Side-chain replacements in a nanobody against CapG

The target was capsule biosynthesis protein CapG from Flavobacteriaceae, or possibly one domain of it: MSGSAYARFKGVIVGNNCRIITKEFGTEPWLIEIGNNVTITHGVKILTHDGSTWLFNDEKGRRFLYKKVKIGNNVFIGVNSVIMPGVIIEDKVVIAAGTIVTKSIPKGVIVGGNPVKILGLYEDYEKNVLENYVSKENMDFSLSYKNRINKVVDESSKQYITIDG

The starting binder was this nanobody: QVQLQESGGGLVQPGGSLTLSCAASGYTENILTMGWFRQAPGKENEGVAAINLVIDRITYADSVKGRFTISRDNAKDTVYLRMNSLKPEDTAIYYCASLDYIEEADELKIYWGQGTQVTVSS

This is the structural model for those sequences.
Amino acid sequence: MSGSAYARFKGVIVGNNCRIITKEFGTEPWLIEIGNNVTITHGVKILTHDGSTWLFNDEKGRRFLYKKVKIGNNVFIGVNSVIMPGVIIEDKVVIAAGTIVTKSIPKGVIVGGNPVKILGLYEDYEKNVLENYVSKENMDFSLSYKNRINKVVDESSKQYITIDG
Amino acid sequence: QVQLQESGGGLVQPGGSLTLSCAASGYTENILTMGWFRQAPGKENEGVAAINLVIDRITYADSVKGRFTISRDNAKDTVYLRMNSLKPEDTAIYYCASLDYIEEADELKIYWGQGTQVTVSS
Repeated sequence: MSGSAYARFKGVIVGNNCRIITKEFGTEPWLIEIGNNVTITHGVKILTHDGSTWLFNDEKGRRFLYKKVKIGNNVFIGVNSVIMPGVIIEDKVVIAAGTIVTKSIPKGVIVGGNPVKILGLYEDYEKNVLENYVSKENMDFSLSYKNRINKVVDESSKQYITIDG
Repeated sequence: QVQLQESGGGLVQPGGSLTLSCAASGYTENILTMGWFRQAPGKENEGVAAINLVIDRITYADSVKGRFTISRDNAKDTVYLRMNSLKPEDTAIYYCASLDYIEEADELKIYWGQGTQVTVSS
């Protein structure tokens, strides 16, 4: 069963051309809307209520918070990210792995971290990818999988973190 | 807590029709979605049609749109899948499924029926 079909059965509104790998939509999946050309990877959690309010009670009883989550078009959400209730993710957004999305994300950015922050522009990242990454055309599909990958491995390393940032 | 009983499967010629039914019993008050899945030999389980009761949405797999119709009676304990213009590729075991909110566990759970065989012989 495709991930989109699973999500739709749960009540999530899902557009076209999506890769929905996560199975975790909580107890109010009908509050989630996902646009077109969206990839949501393993371990991503989309939250639609605030359970911490259970701790607080008075003569009026407990309080509740339920909020929708809306994800636009052309969005990639990296592994193990958490989307908080009420977040809107606009079009053309990349969310890095392990991001805690506590605020809505405007169109055209790359974000990451906890708390979430803007790391760069989608357009700049797109340009760099198209210009500098190995294309499908340059992959040798006549080779075994291991040999095909080993020919195109990028041997450079990530920059070291610095004390000044 | 919820039991699902399918009926209506069988052997039919291409172009024919069948109607499947699925009766839910037990604790049915927290059902959020009811629907049909199918599994052909050697293939993965495929969603066919569903009624999401919370947002009043019916969905169909592209392969069955225009040929299959899902419906639910006013008592909301039984769903039907009317299958028209059947093709050999519709041959599969058809399963009823419900998505239920389980209050004591505060979670959603999917319940499955036993399945009913539909065979479209060419």

The site combined helical target residues, including Y6, F9, K10, P29 and W30, with loop residues such as M1, G11 and the stretch from K23 to T27. At the start, binder residues T33, F37, A50, A97, L99 and I110 surrounded target F9. The binder's CDR2 loop met W30, its CDR3 lay against T27 and P29, and its framework reached M1.

Numbering runs sequentially along each chain and follows no antibody scheme. All structures and outcomes here were computed, and none was measured.

1. As a result of D106Y in CDR3, predicted affinity was neither gained nor lost. Aspartate and tyrosine alike only grazed target T27, so the ring apparently found nothing useful to rest on. The starting design remained the incumbent, the best design so far.

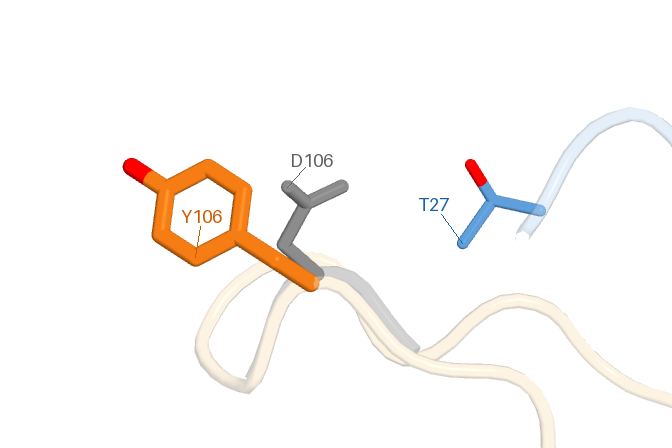
D106Y beside target T27, with the old side chain in gray, the new one in orange and the target in blue. Here and below, any dashes link polar atoms that lie close in one sampled model; the text follows the consensus of the predictions, so the two can differ.

2. The L108Y variant was predicted to leave the binder less able to bind, and was dropped. This CDR3 leucine had rested against target T27 and P29, whereas the tyrosine variant could not be placed reliably. The ring may have been too bulky for that spot.

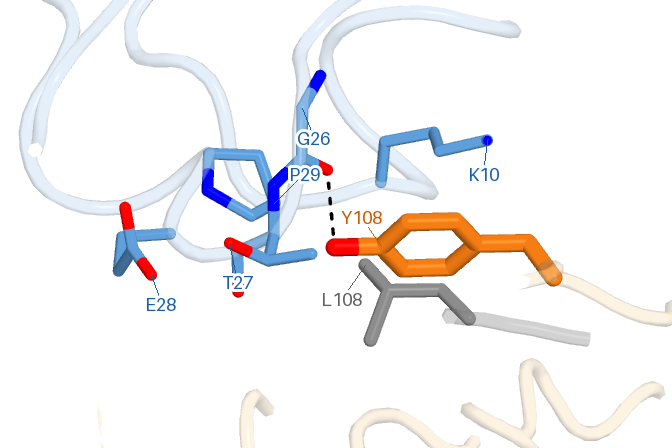
L108Y with target K10 and G26 through P29.

3. The variant combining T33S, V54P and D100N showed a computed gain in affinity and became the incumbent. In CDR1, serine kept threonine's packing against target F9 and its hydrogen bond to that residue's backbone. In CDR2, proline took over valine's contact with target W30, while binder N52 newly met target G11. Position 100 in CDR3 made no lasting contact either way. No single replacement could be credited.

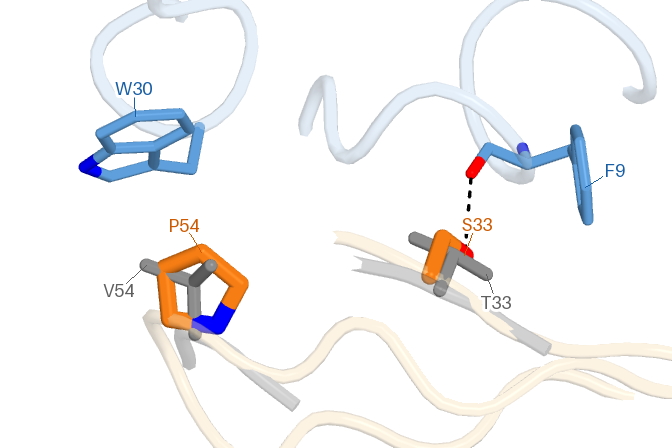
T33S and V54P with target F9 and W30.

4. With I110V in CDR3, predicted affinity rose, and the replacement was kept. Both side chains touched target F9, so losing one carbon may have let the ring settle more comfortably. Elsewhere, binder N52 traded its contact with target G11 for a hydrogen bond to the F9 backbone, and binder P54 and I55 came away from target W30.

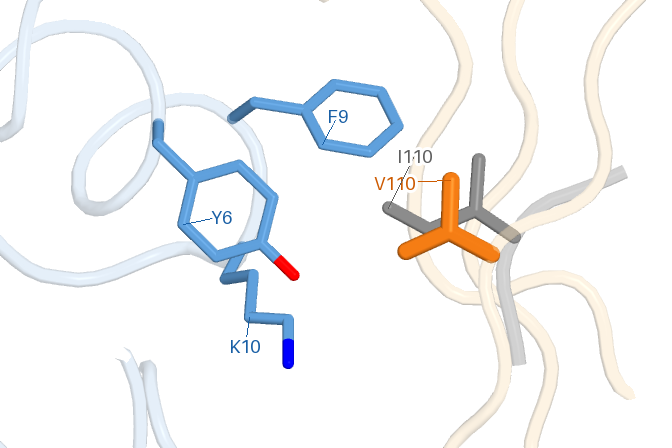
I110V with target Y6, F9 and K10.

5. The L108N variant was expected to bind better, and became the incumbent. Leucine had offered only packing against target T27 and P29. Asparagine stayed against T27 and hydrogen-bonded to the backbone of target G26 and T27, suggesting that this loop was better served by a compact polar partner. Binder L32 and P54 also picked up target W30, and binder N52 switched back from F9 to G11.

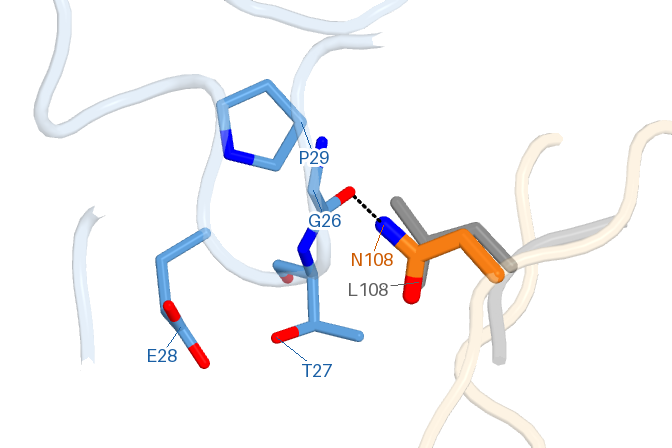
L108N with target G26 through P29.

6. Pairing S33G with N52Y gave a large loss in computed affinity, and the incumbent stood. No dependable binding arrangement emerged. Glycine removed the hydroxyl that had bonded to the backbone of target F9, and tyrosine put a large ring where asparagine had met target G11. Either could have been responsible.

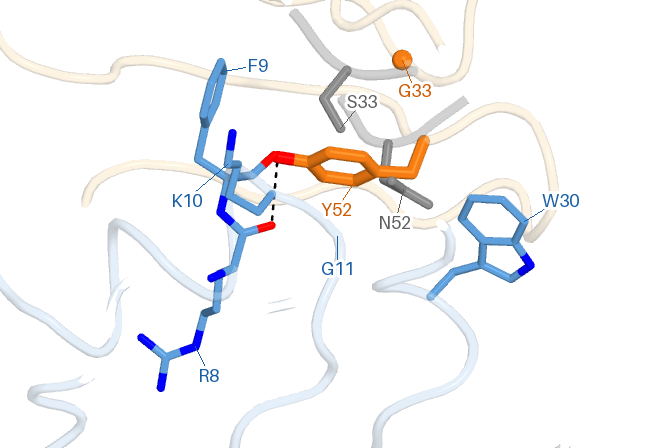
N52Y and S33G with target R8 through G11 and W30.

7. As a result of L32I, N52V and S98V, one in each CDR, predicted affinity was gained, and all were carried forward. Position 32 still lay against target W30, 52 still met target G11, and 98 still only brushed target F9. Binder D106 gained a hydrogen bond to target H49, while binder T59 left target R8. The beta-branched side chains may have steadied the loops, but the contacts gave no clear explanation.

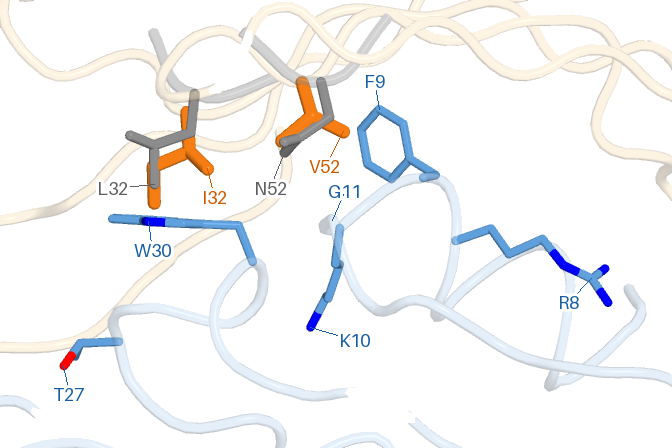
N52V and L32I with target F9, G11, W30 and nearby residues.

8. The variant with S33H, G35S and E107D was predicted to be far less able to bind, and was set aside. Its position on the target was uncertain. Binder S33 and G35 had both been near target F9, so enlarging them plausibly crowded the ring. Binder E107 had only skimmed target T27, though its shortening could not be ruled out as a cause.

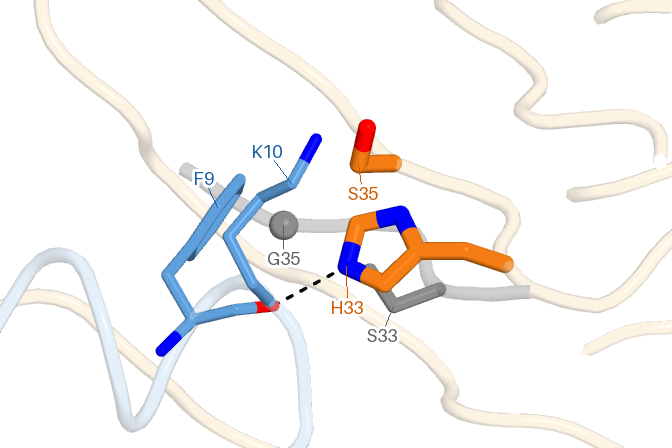
S33H and G35S with target F9 and K10.

9. The combination of I55W, L99Y and E107R showed a loss in modelled affinity and was not kept. Isoleucine 55 had been touching target W30 again in the incumbent, but tryptophan found no steady partner, and binder P54 lost W30 too. Tyrosine preserved leucine's contacts with target F9 and K10, and position 107 stayed marginal. Binder D106 lost its bond to target H49, while binder T59 regained target R8. Poorer packing around W30 was one possible cause.

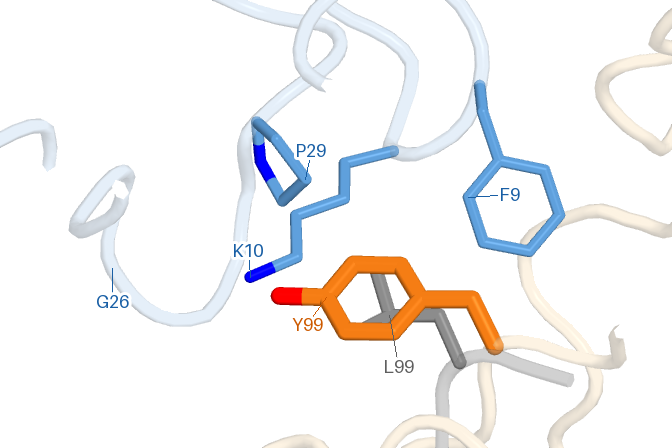
L99Y with target F9, K10, G26 and P29.

10. With P54T, L99K and Y101W, predicted affinity fell sharply, leaving the incumbent in place. The original residues had covered target W30, the F9 and K10 pair, and T27, respectively. The variant yielded no trustworthy complex. A lysine beside target K10 might have been repelled, but its effect was not isolated.

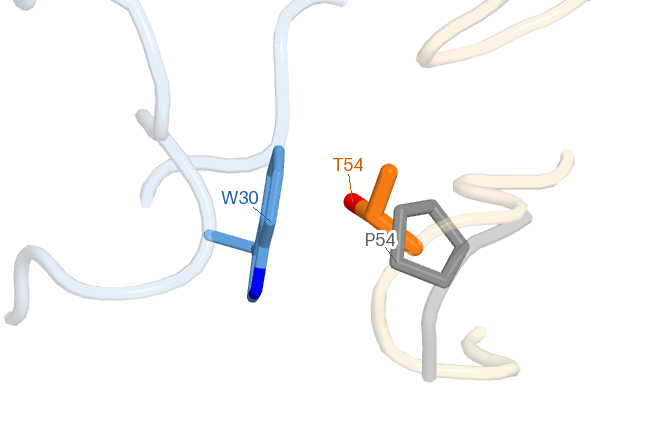
P54T with target W30, the variant superimposed on the earlier design's pose.

11. The S33G and E107Y variant was expected to bind much more weakly, and was discarded. It could not be positioned with confidence. Glutamate 107 had scarcely reached target T27, whereas serine 33 had bonded to the backbone of target F9. This second setback involving glycine pointed toward that lost bond, although another replacement accompanied it both times.

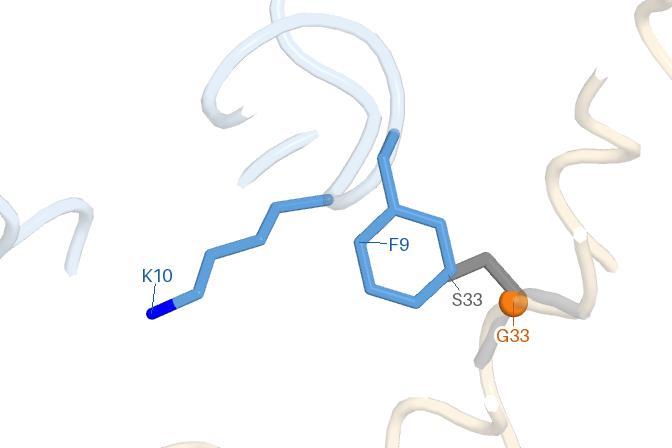
S33G with target F9 and K10, the variant overlaid on the earlier design's pose.

12. The variant carrying G35W, A97M and N108Q showed a large computed loss in affinity and was dropped. Without a reliable complex, the cause could only be inferred. Tryptophan and methionine probably filled space that glycine and alanine had left for target F9, while the longer glutamine may have missed asparagine's bonds to the backbone of target G26 and T27.

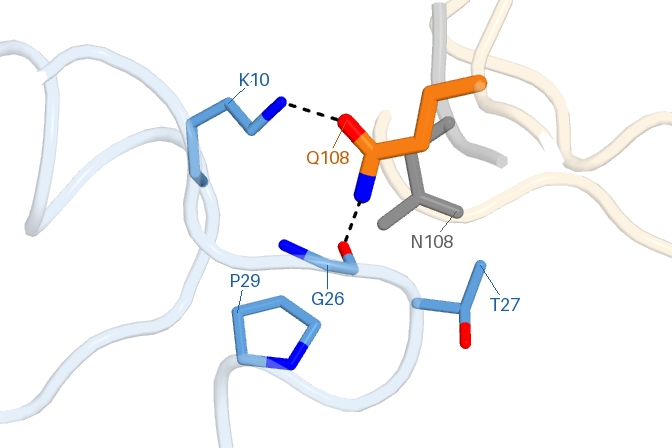
N108Q with target K10, G26, T27 and P29.

13. As a result of A97M, D106E and V110W, all in CDR3, much predicted affinity was lost, and the incumbent stayed. Methionine still touched target F9, but tryptophan left it, packing against target Y6 and K10 and hydrogen-bonding to Y6. Glutamate 106 lacked aspartate's bond to target H49. Binder S33 and F37 both lost packing against F9, and F37 also left target M1. The added bulk seemed to have pried open the pocket around F9.

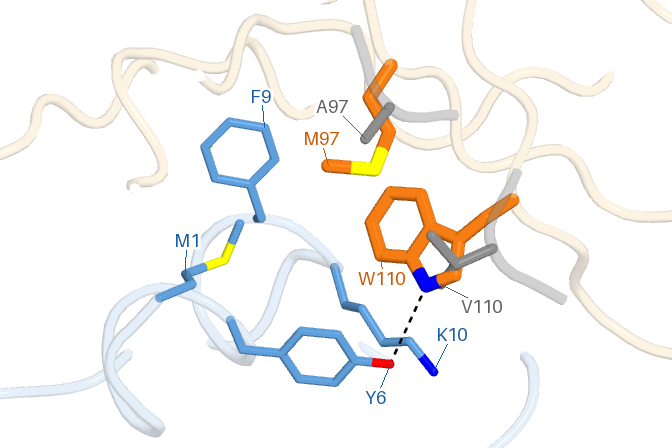
V110W and A97M with target M1, Y6, F9 and K10.

14. The L99N and D106T variant was predicted to bind better, and became the incumbent. Asparagine retained leucine's packing against target F9 and K10 and added a hydrogen bond to the K10 backbone. Threonine gave up the bond to target H49, but neighboring binder E107 now formed a salt bridge with K10, despite approaching the like-charged target E24. Binder S33 lost its packing against F9, and binder N108 its bond to target G26. The new polar contacts may have outweighed these costs, though neither replacement was tested alone.

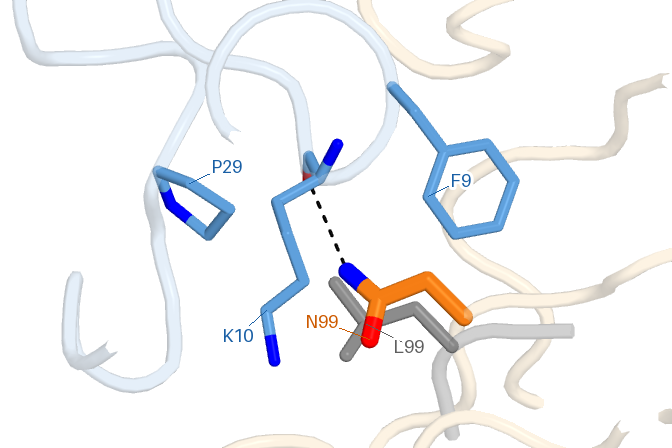
L99N with target F9, K10 and P29.

15. Together, V98S, E107R and V110I gave a large loss in computed affinity, and none was kept. Glutamate 107 had paired with target K10 and bonded to the backbone of target F25 and G26, whereas arginine merely grazed target T27. The hydrogen bonds of binder N108 rearranged as well. Position 98 stayed peripheral, and isoleucine added a contact with target Y6. Charge reversal was a likely cause, but isoleucine at 110 had already fared worse than valine.

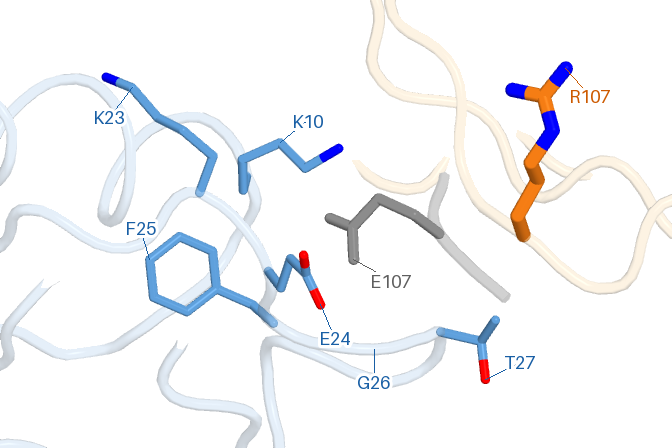
E107R with target K10 and K23 through T27.

16. With S33D and E107N, predicted affinity dropped steeply, and the incumbent held. No convincing placement was found. Aspartate would have brought a charge to where serine bonded to the backbone of target F9, and neutral asparagine could not have kept glutamate's salt bridge with target K10. Both may have contributed.

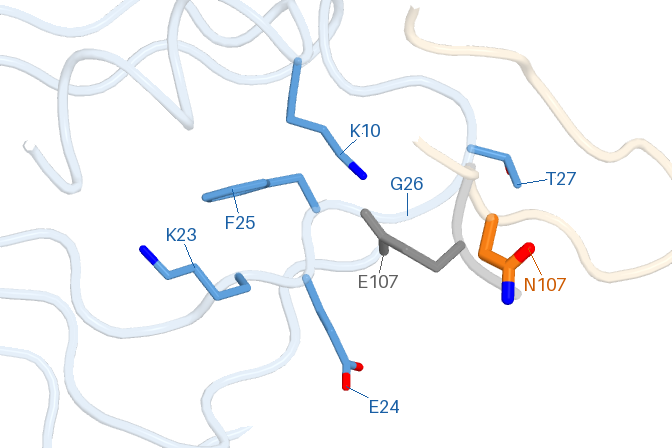
E107N with target K10 and K23 through T27, the variant superimposed on the earlier design's pose.

17. The A50P variant was expected to leave the binder far less able to bind, and was rejected. Proline touched target F9 as alanine had, but farther along CDR2, binder P54 and I55 lost target W30. Binder E107 moved away from the like charge of target E24, evidently without compensating. Proline restricts the backbone and lacks an amide hydrogen, so it may have distorted the strand leading into the loop.

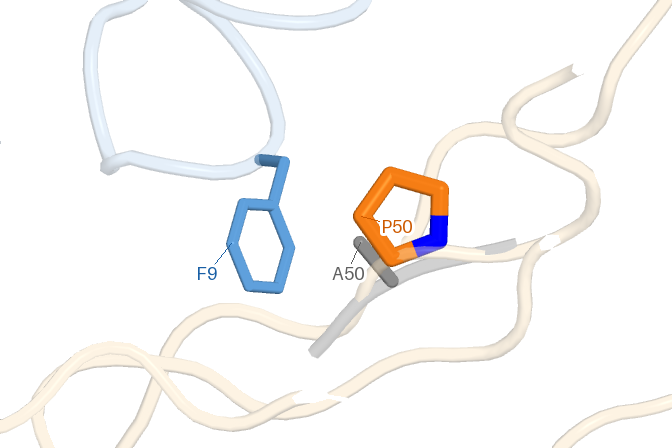
A50P with target F9.

The best design overall was variant 14, which was predicted to bind far better than the start and had a confidently modelled interface. It carried L32I, T33S, N52V, V54P, S98V, L99N, D100N, D106T, L108N and I110V.

Its sequence was: QVQLQESGGGLVQPGGSLTLSCAASGYTENIISMGWFRQAPGKENEGVAAIVLPIDRITYADSVKGRFTISRDNAKDTVYLRMNSLKPEDTAIYYCAVNNYIEEATENKVYWGQGTQVTVSS

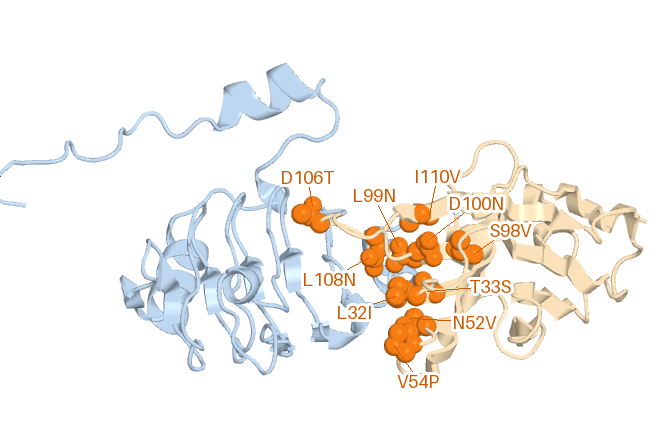
The whole final complex, with the target in pale blue, the binder in pale orange and side chains that differ from the start as orange spheres.

The predictions favored a binder that enclosed target F9 without crowding it. That meant a small hydroxyl side chain at binder position 33, glycine at 35, alanine at 50 and 97, and valine at 110, with F37 alongside. Nonpolar binder residues I32, P54 and I55 covered target W30, binder V52 met target G11, and framework residues F37, E44, N45 and W112 held target M1.

Around target K10 and the loop from F25 to T27, the predictions favored polar partners: asparagines at binder positions 99 and 108 to bond with the backbone, and glutamate at 107 to pair with the lysine. Among the gains, only L108N and I110V were demonstrated individually.

The clearest things to avoid were proline at binder position 50 and tyrosine at 108. On the weaker evidence of combined replacements, the predictions also disfavored bulky residues at 35, 97 and 110, loss of the hydroxyl at 33, and giving up the glutamate at 107.